A single arginine on a surface loop gives this target much of its character: it is positively charged, it can hydrogen bond, and its long side chain offers a flat surface to pack against. The target is DprA, a DNA processing protein from Brachybacterium that helps bacteria handle incoming DNA during natural transformation. The sequence used here may be one domain of it.

Target sequence: MTDQTLTIHGRQVTARGNLDLLVAPGRVLITGSRASTPYGEAVTTSTTEMLTQRGAILIASTAYGIDGTAVRAARPDRTVLVQAAGLNRPYPRGNAHLAHHVQDQGGLLLTVATDPDAGPTRWDLLDAAALRGAIAHHALFVEGAHRSTAYGASLTCPSVWAVPGPLTSAASAFPLRLLREGAQLWTEDPADADLIATANNTTHPYRGEHSDLLNHRRHAA

Starting binder: MSEKTKKVAEEIKETISKILKEFLKEHGLEKVKFDIEILPNKGDRFFANIMLYVSDKQNNKLLLLQDELSDKFEEALGDLVSDFLINSKSYAD

Here is the predicted structure of the unmutated complex.
């Protein structure tokens, strides 16, 4: 299958796979720490299963921790991976098989990288996080320390959910911050899961304008 | 990977390993095991991916210290390494 170039929120993106997933309803980003806890992994698995049973499309990366856990729990043919590395160079090595599986099983791979063989850069990791939020109807943050690379997705997604965690856990810092700032509380309520899984393509025009953030970060590099 | 690039990658790995061992010892974590993967990237820069094998208590302590550790890596290798990603995996006790 030949790689294609898309324009998403004014940005050139390389795509490989089933593009119909980008216009389907029920797109949910599930993301968080690369240093996830057993609690975070358990919640990620149960949440992802709950949402995919309802027909949701997973938006994720193959990062270690929360993202990789979500990918393992989801249906590969209803998964959109938004990567920071070239699509010929899956990242990280320990989760490269997840990217291959999504590709081989009819999912979608996107990347912000212009070189198909490039490893990731910090700017591409930040740009990819912002893009994941921008194409999702809902974003769900499970765990993260206070310096989370997922921050950009919390700015670009029109609807933000956060998982509560213990005050004594450094892995709860970012979701607790999001909750203090007005994010919706995720407790695996079936009505909330139904809302997320049936979300349509249009939420708020003003949140779609966060594509300027992606373009700005590219110029700053 | 060219022989020059492999040699530089090995030197980067050794430097990260030394910094990490000293940091872990300083904080009472000298038994924490780790793996380091160094990848060449655009230009003459590298990407470092570090996996720490930790208990939950060790992970929580390292998360509170991650800025300090990252600053040490940036000071030593910021000219050669474009980013340092630090990851953790829990093993059963």
């Amino acid at each position: 299958m030949t790689d294609q170039t898309l324009t998403i929120h004014g940005r050139q993106v390389t795509a490989r796979g089933n593009l119909d997933l980008l216009v389907a309803p029920g797109r949910v980003l599930i993301t968080g720490s690369r240093a996830s806890t057993p609690y975070g992994e358990a919640v990620t698995t149960s949440t992802t299963e709950m949402l995919t049973q309802r027909g949701a499309i997973l938006i994720a990366s193959t990062a270690y921790g929360i993202d990789g856990t979500a990918v393992r729990a989801a249906r590969p043919d209803r998964t959109v991976l938004v990567q920071a590395a070239g699509l010929n160079r899956p990242y990280p090595r320990g989760n490269a098989h997840l990217a291959h599986h999504v590709q081989d099983q009819g999912g979608l791979l996107l990347t912000v990288a212009t070189d198909p063989d490039a490893g990731p850069t910090r700017w591409d990791l930040l740009d990819a996080a912002a893009l994941r939020g921008a194409i999702a109807h809902h974003a769900l943050f499970v765990e993260g320390a206070h310096r989370s690379t997922a921050y950009g997705a919390s700015l670009t997604c029109p609807s933000v959910w956060a998982v509560p965690g213990p005050l004594t856990s450094a892995a709860s810092a970012f979701p607790l911050r999001l909750l203090r700032e007005g994010a919706q509380l995720w407790t695996e309520d079936p009505a909330d899961a139904d809302l997320i899984a049936t979300a349509n393509n249009t939420t708020h025009p003003y949140r779609g304008e966060h594509s300027d953030l992606l373009n700005h970060r590219r110029h700053a590099a | 990977m060219s022989e020059k690039t492999k040699k530089v990658a090995e030197e980067i790995k050794e430097t990260i390993s030394k910094i990490l061992k000293e940091f872990l010892k300083e904080h009472g974590l000298e038994k924490v095991k780790f793996d380091i993967e160094i990848l060449p990237n655009k230009g003459d820069r590298f990407f470092a991916n570090i996996m720490l094998y930790v208990s939950d208590k060790q992970n929580n302590k390292l998360l509170l210290l991650q800025d300090e550790l990252s600053d040490k890596f940036e000071e030593a290798l910021g000219d050669l390494v474009s980013d340092f990603l630090i990851n953790s995996k829990s093993y059963a006790d």

That arginine is Arg34 of the target. In the starting model, three binder residues on strand 3 meet it: Leu85 packs on it, Asn87 hydrogen bonds to it, and Ser88 pairs with it backbone to backbone. Elsewhere, binder Glu37 and Asp67 form salt bridges with target Arg93 and Arg147, while binder Phe47 covers target Tyr91, Pro120 and Leu125.

All the structures and binding effects below are computed, not measured at the bench, and whether any of these designs really binds is unknown. Every swap is made in the binder, and each mutant is compared with the current lead, the best design so far.

## N87Q

Does N87Q strengthen the binding of the binder to the target? Asn87, on strand 3, hydrogen bonds to target Arg34 and packs on Arg34 and Tyr64.

Prediction: No, binding gets much weaker. The model finds no placement it can trust, so there are no new contacts to read. Glutamine has the same amide on a longer chain, so length is probably the problem. The starting design remains the current lead.

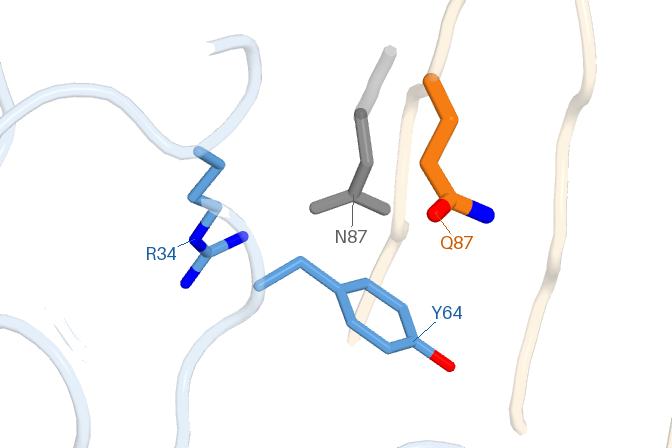
Close-up of N87Q beside target residues Arg34 and Tyr64, with the old side chain in gray, the new one in orange and the target's residues in blue. The close-ups each come from a single predicted structure, whose polar contacts are dashed; the text goes by what most predictions agree on, which may be fewer bonds.

## N41R, K42Y and L63D

Good or bad for binding: N41R, K42Y and L63D together? On strand 1, Asn41 hydrogen bonds to the backbone of target Gly119 and Pro120, and Lys42 hydrogen bonds to Thr114. On helix 2, Leu63 packs on Ala35, Ala170 and Ala171.

Prediction: Bad, by a wide margin. The mutant's position on the target can't be pinned down. L63D puts a charge where an oily side chain met alanines, which probably hurts, but the three swaps can't be separated. None is kept.

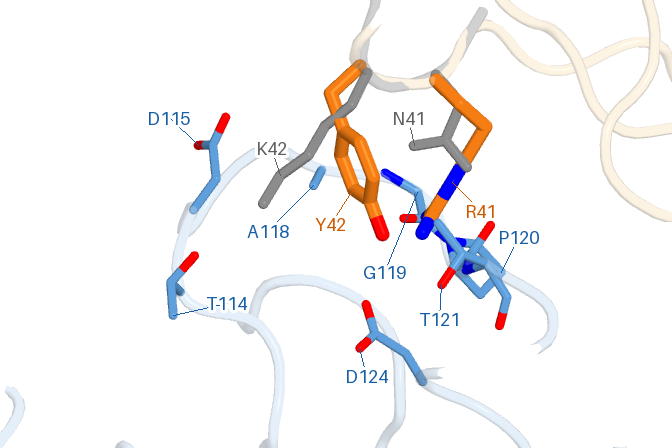
Close-up of N41R and K42Y near target residues Thr114, Asp115, Gly119 and Pro120, with the mutant laid onto the earlier pose.

## N60K

Would N60K strengthen how the binder grips the target? Asn60 sits on helix 2, where its side chain hydrogen bonds to the backbone of target Thr168 and Ala170.

Prediction: No, it weakens the grip greatly. No reliable pose emerges. Lysine is longer and charged, and probably can't replace asparagine's compact pair of hydrogen bonds. The current lead is unchanged.

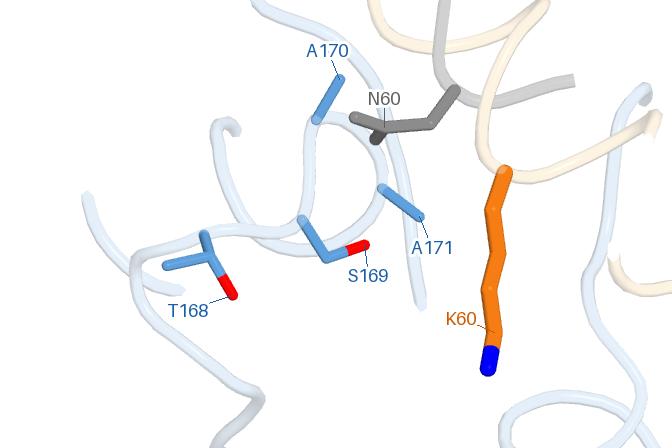
Close-up of N60K beside target residues Thr168, Ser169, Ala170 and Ala171.

## F47L, N49Y and L63P

Does the trio F47L, N49Y and L63P strengthen the binding of the binder to the target? Phe47, on strand 2, packs on target Tyr91, Pro120 and Leu125. Its neighbor Asn49 only grazes Tyr64, Tyr91 and Pro92. Leu63 packs on the alanines at 35, 170 and 171.

Prediction: No, binding gets much weaker. The model can't place this mutant with confidence. Proline tends to disrupt helices, so L63P is a plausible culprit, though nothing here isolates it. All three swaps are dropped.

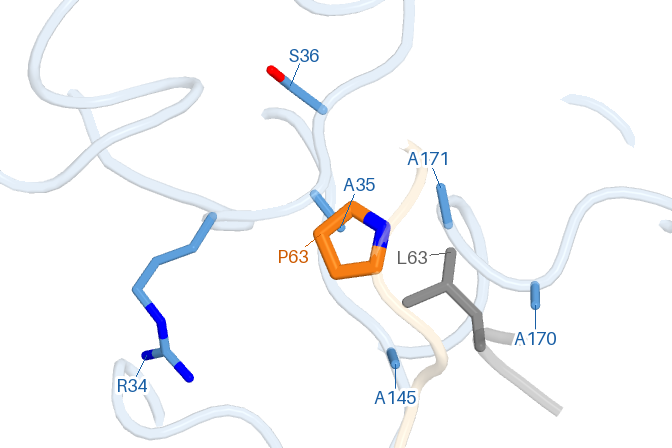
Close-up of L63P near target residues Ala35, Ala145, Ala170 and Ala171, with the mutant laid onto the earlier pose.

## K42N and S88N

Good or bad for binding: K42N with S88N? Lys42 hydrogen bonds to target Thr114. Ser88, on strand 3, pairs backbone to backbone with Arg34 and packs on Ala35.

Prediction: Bad, and heavily so. With no dependable pose, the contacts can't explain the loss, and the two swaps can't be told apart. The current lead stands.

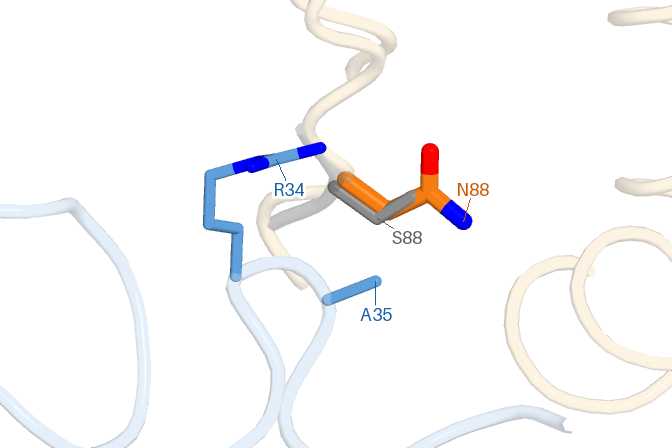
Close-up of S88N beside target residues Arg34 and Ala35.

## L64M

Would L64M strengthen how the binder grips the target? Leu64, on helix 2, packs on target Ala170.

Prediction: No, binding stays roughly where it was. Met64 makes only glancing contact with Ala170. Both side chains are nonpolar and similar in size, which probably explains the small effect. The swap isn't carried forward.

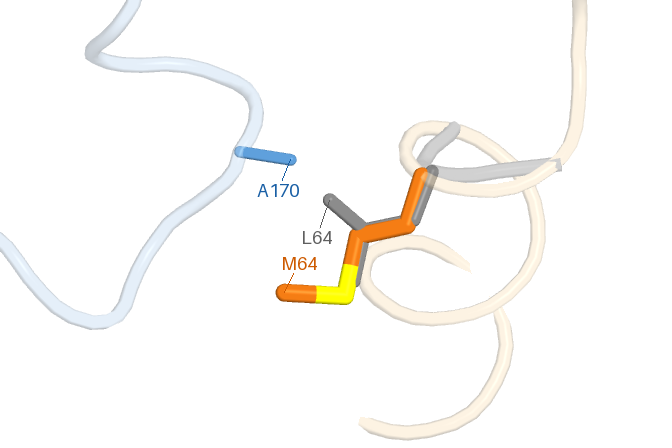
Close-up of L64M beside target residue Ala170.

## E37Q, D67E and N87Q

Does combining E37Q, D67E and N87Q strengthen the binding of the binder to the target? Glu37 forms a salt bridge with target Arg93, and Asp67 forms one with Arg147. Asn87 hydrogen bonds to Arg34.

Prediction: No, binding gets much weaker. Again the model offers no trustworthy pose. N87Q was predicted to be this damaging by itself, so the result says little about the other two. The current lead keeps all three original residues.

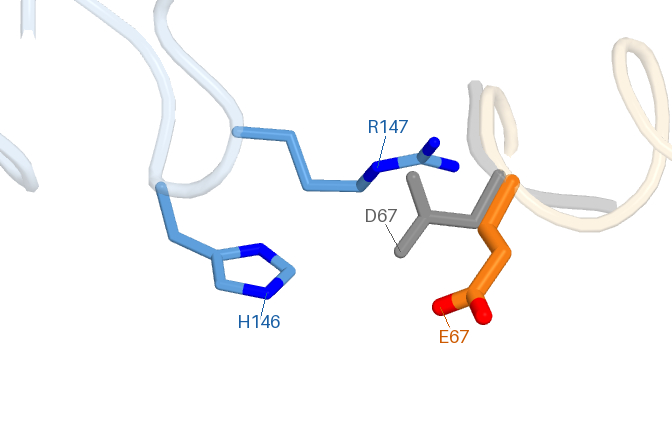
Close-up of D67E beside target residues His146 and Arg147, with the mutant laid onto the earlier pose.

## F47R, N59H and L63M

Good or bad for binding: F47R, N59H and L63M? Phe47 packs on target Tyr91, Pro120 and Leu125. Asn59, on helix 2, hydrogen bonds to the backbone of Ala35, and Leu63 packs on Ala35, Ala170 and Ala171.

Prediction: Bad, by a large margin. The mutant has no clear resting place in the model. F47R trades an oily ring for a positive charge, a likely source of trouble, but the blame can't be divided. Nothing is carried forward.

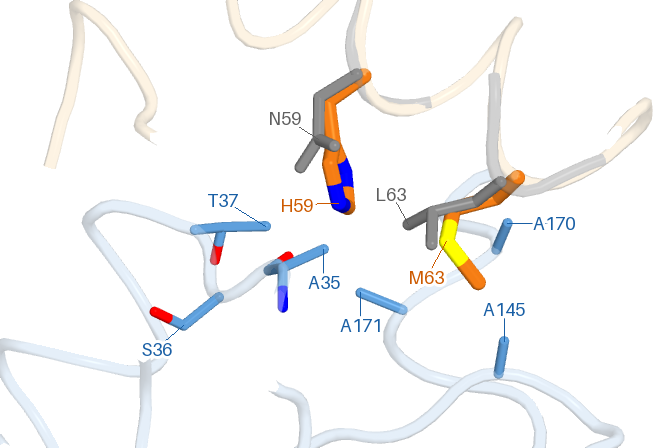
Close-up of N59H and L63M near target residues Ala35, Ala145, Ala170 and Ala171, with the mutant laid onto the earlier pose.

## N49Y

Would N49Y, on its own, strengthen how the binder grips the target? Asn49 lies on strand 2, with only light contact to target Tyr64, Tyr91 and Pro92.

Prediction: No, it weakens the grip greatly. The pose is too uncertain to interpret. The spot probably lacks room for a bulky ring. The current lead keeps Asn49.

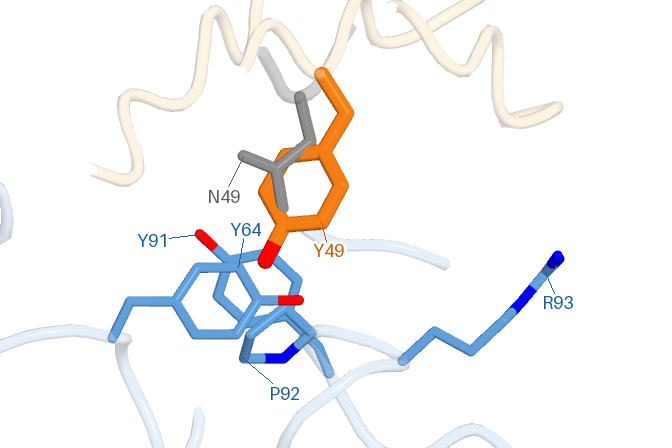
Close-up of N49Y near target residues Tyr64, Tyr91, Pro92 and Arg93, with the mutant laid onto the earlier pose.

## D67H

Does D67H strengthen the binding of the binder to the target? Asp67, on helix 2, packs on target Arg147 and forms a salt bridge with it.

Prediction: No, binding gets much weaker. There is no confident model of the new contacts. Histidine lacks the negative charge that pairs with arginine, which probably accounts for the loss. Asp67 stays.

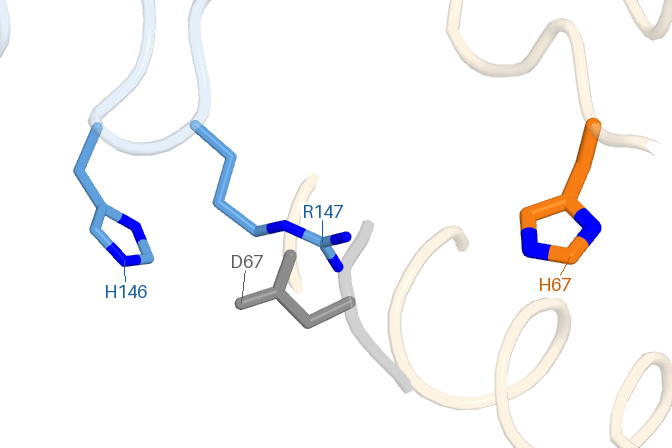
Close-up of D67H beside target residues His146 and Arg147, with the mutant laid onto the earlier pose.

## F47L, N49D and S90V

Good or bad for binding: F47L, N49D and S90V? Phe47 packs on target Tyr91, Pro120 and Leu125, while Asn49 sits lightly by Tyr64, Tyr91 and Pro92. Ser90, on strand 3, just brushes Pro38.

Prediction: Good, and by a large margin. Leu47 still packs on Tyr91 and Pro120, Asp49 hydrogen bonds to Tyr91, and Val90 packs on Ser36, Thr37 and Pro38. Asp56 and Leu85 lose some packing. The added contacts probably help, but the credit belongs to the trio. All three swaps join the current lead.

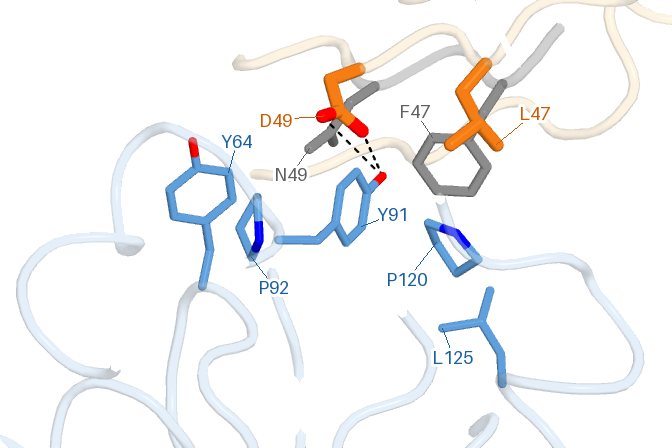
Close-up of F47L and N49D near target residues Tyr64, Tyr91, Pro120 and Leu125.

## L47F, S88D and Y91F

Would L47F, S88D and Y91F strengthen how the binder grips the target? Leu47 packs on target Tyr91 and Pro120. Ser88 pairs with Arg34's backbone and packs on Ala35. The binder's own Tyr91 barely reaches Pro38.

Prediction: No, it weakens the grip greatly. The whole pose shifts. Phe47 moves to Arg122 and Leu125, Asp88 hydrogen bonds to Ser33 and to the backbone of Arg34, and Phe91 has no lasting contact. New contacts appear, but Asn59 loses its hydrogen bond to Ala35, which may contribute. No swap is kept.

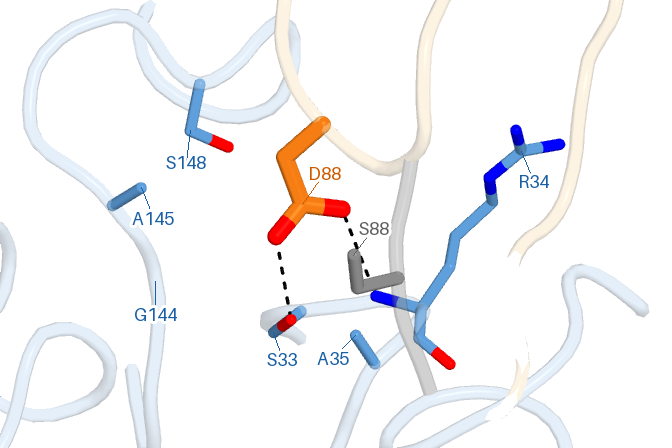
Close-up of S88D near target residues Ser33, Arg34, Ala35 and Ser148, with the old binder laid onto the new pose.

## D83V

Does D83V strengthen the binding of the binder to the target? Asp83, on strand 3, had a salt bridge with target Arg122 in the starting design, but in the current lead it only skims Arg122 and Leu125.

Prediction: Yes, it strengthens binding. Val83 lies lightly against Pro120, Arg122 and Leu125, while binder Leu39 loses its packing on Tyr91. A nonpolar side chain probably suits Pro120 and Leu125 better than a charged one. D83V joins the current lead.

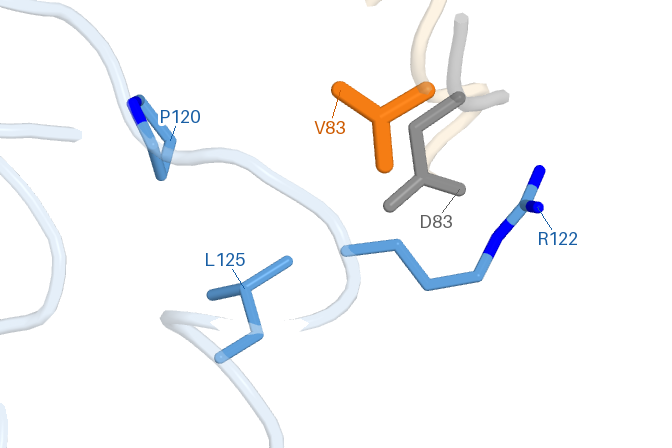
Close-up of D83V beside target residues Pro120, Arg122 and Leu125.

## L80K

Good or bad for binding: L80K? Leu80, on helix 2, has no steady contact with the target.

Prediction: Neither good nor bad. Lys80 has no steady contact either, and Leu63 picks up packing on Ala145. A position away from the interface probably has little direct say in binding. The current lead keeps Leu80.

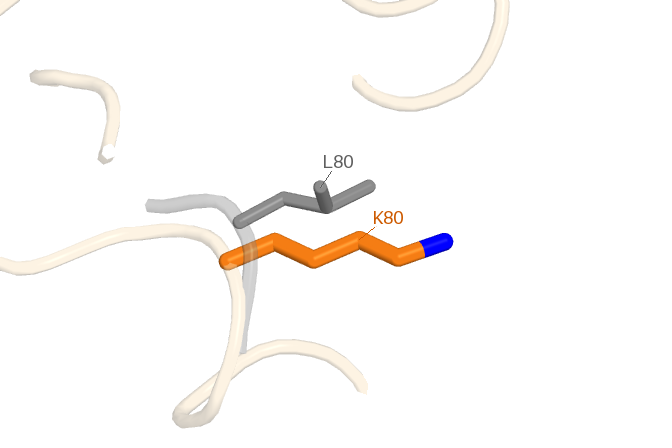
Close-up of L80K, where no target residue is close enough to be drawn.

## N87I and V90R

Would N87I with V90R strengthen how the binder grips the target? Asn87 hydrogen bonds to target Arg34 and packs on Arg34 and Tyr64. Val90 packs on Ser36, Thr37 and Pro38.

Prediction: No, it weakens the grip. Ile87 touches only Tyr64, and Arg90 only Pro38. Ser88 also loses its backbone pairing with Arg34. Isoleucine's side chain can't hydrogen bond, a probable part of the loss, though the swaps came together. Neither is kept.

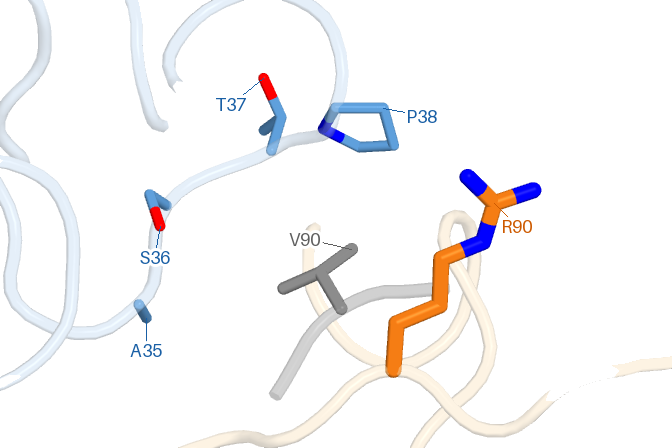
Close-up of V90R near target residues Ala35, Ser36, Thr37 and Pro38.

## D56E and S82D

Does pairing D56E with S82D strengthen the binding of the binder to the target? Asp56, on helix 2, barely meets target Thr37, and Ser82, in a loop, barely meets Arg122.

Prediction: Yes, it strengthens binding. Glu56 packs on Pro38, and Asp82 lies lightly by Pro120 and Arg122. Lys42 gains a salt bridge with Asp115. Glutamate's extra length probably helps it reach Pro38, but the gain belongs to the pair. Both swaps join the current lead.

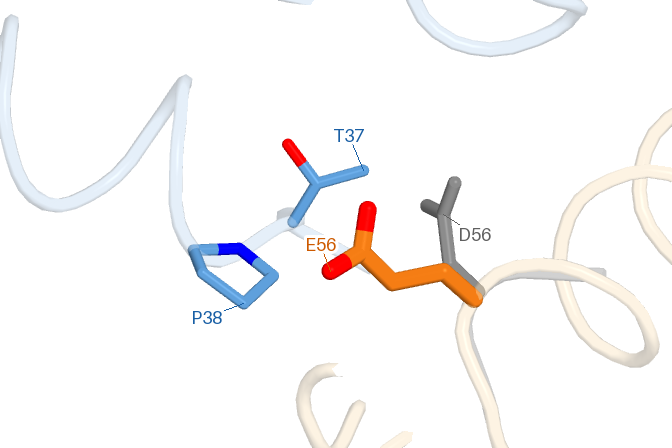
Close-up of D56E beside target residues Thr37 and Pro38.

## V90I

Good or bad for binding: V90I? Val90, on strand 3, packs on target Ser36 and Thr37.

Prediction: Bad. Ile90 packs on Thr37 alone, and contacts are lost elsewhere, including Glu74's salt bridge with Arg122. The extra bulk probably fits less well here. Val90 stays.

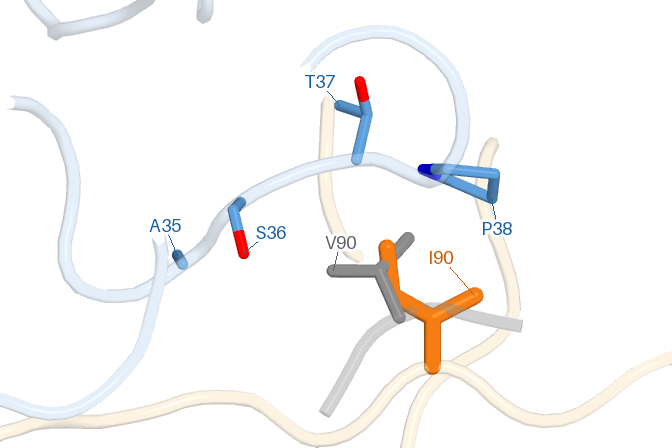
Close-up of V90I near target residues Ala35, Ser36, Thr37 and Pro38.

## D49T, L63Y and I86V

Would D49T, L63Y and I86V strengthen how the binder grips the target? Asp49 hydrogen bonds to target Tyr91. Leu63 packs on Ala145, Ala170 and Ala171. Ile86, on strand 3, makes a backbone hydrogen bond to Arg34.

Prediction: No, binding stays roughly where it was. Thr49 keeps only faint contact, while Tyr63 hydrogen bonds to Ser33 and to the backbone of Ala35. Val86 keeps the backbone bond. Gains at 63 may offset losses at 49. The current lead is unchanged.

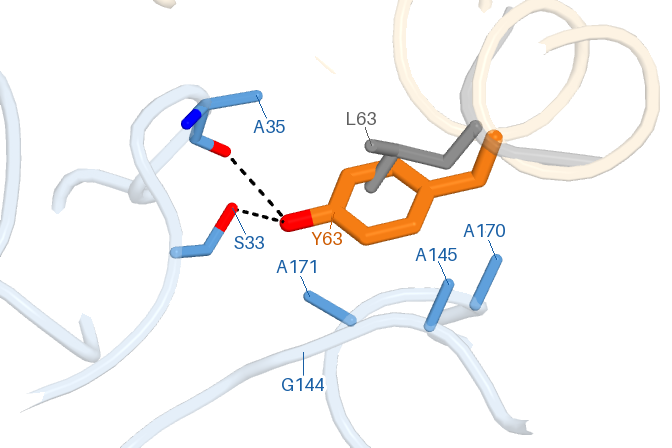
Close-up of L63Y near target residues Ser33, Ala35, Ala145, Ala170 and Ala171.

## The best design

The best design overall carries F47L, N49D, D56E, S82D, D83V and S90V. It is predicted to bind far better than the starting design, with a confidently modelled interface.

Final binder: MSEKTKKVAEEIKETISKILKEFLKEHGLEKVKFDIEILPNKGDRFLADIMLYVSEKQNNKLLLLQDELSDKFEEALGDLVDVFLINSKVYAD

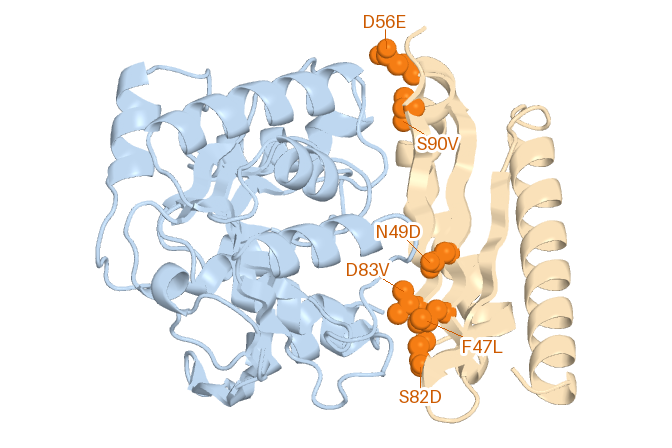
The whole final complex, with the target in pale blue, the binder in pale orange and the side chains that differ from the start as orange spheres.

## What this target wants from a binder

The predictions favor a polar side chain of exactly the right length facing Arg34. Asn87 fills that role, and glutamine alone costs a great deal. Asn60 is similar: its hydrogen bonds to the backbone of Thr168 and Ala170 don't survive a change to lysine. Arg147 wants a negative charge, supplied by Asp67. Histidine fails there, and glutamate was never tested alone.

Around Tyr91, Pro120 and Leu125, the predictions favor modest side chains. Valine at 83 helps by itself. Leucine at 47 and aspartate at 49 arrive in a winning trio, so their separate shares are unknown. Tyrosine at 49 is harmful, while threonine is tolerated in a mixed mutant. Near Ser36 and Thr37, valine at 90 looks better than isoleucine, and arginine did poorly alongside another swap. Glu56 and Asp82 help as a pair.

Leu63 faces a patch of alanines. Tyrosine is tolerated there in company, while aspartate, proline and methionine appear only in failed groups, so their own effects remain open. Ser88 is also best left alone, though its replacements were never isolated. Positions 64 and 80 seem forgiving. What to avoid, on these predictions, is bulk at 49 or 90, a longer side chain at 60 or 87, and the loss of negative charge at 67.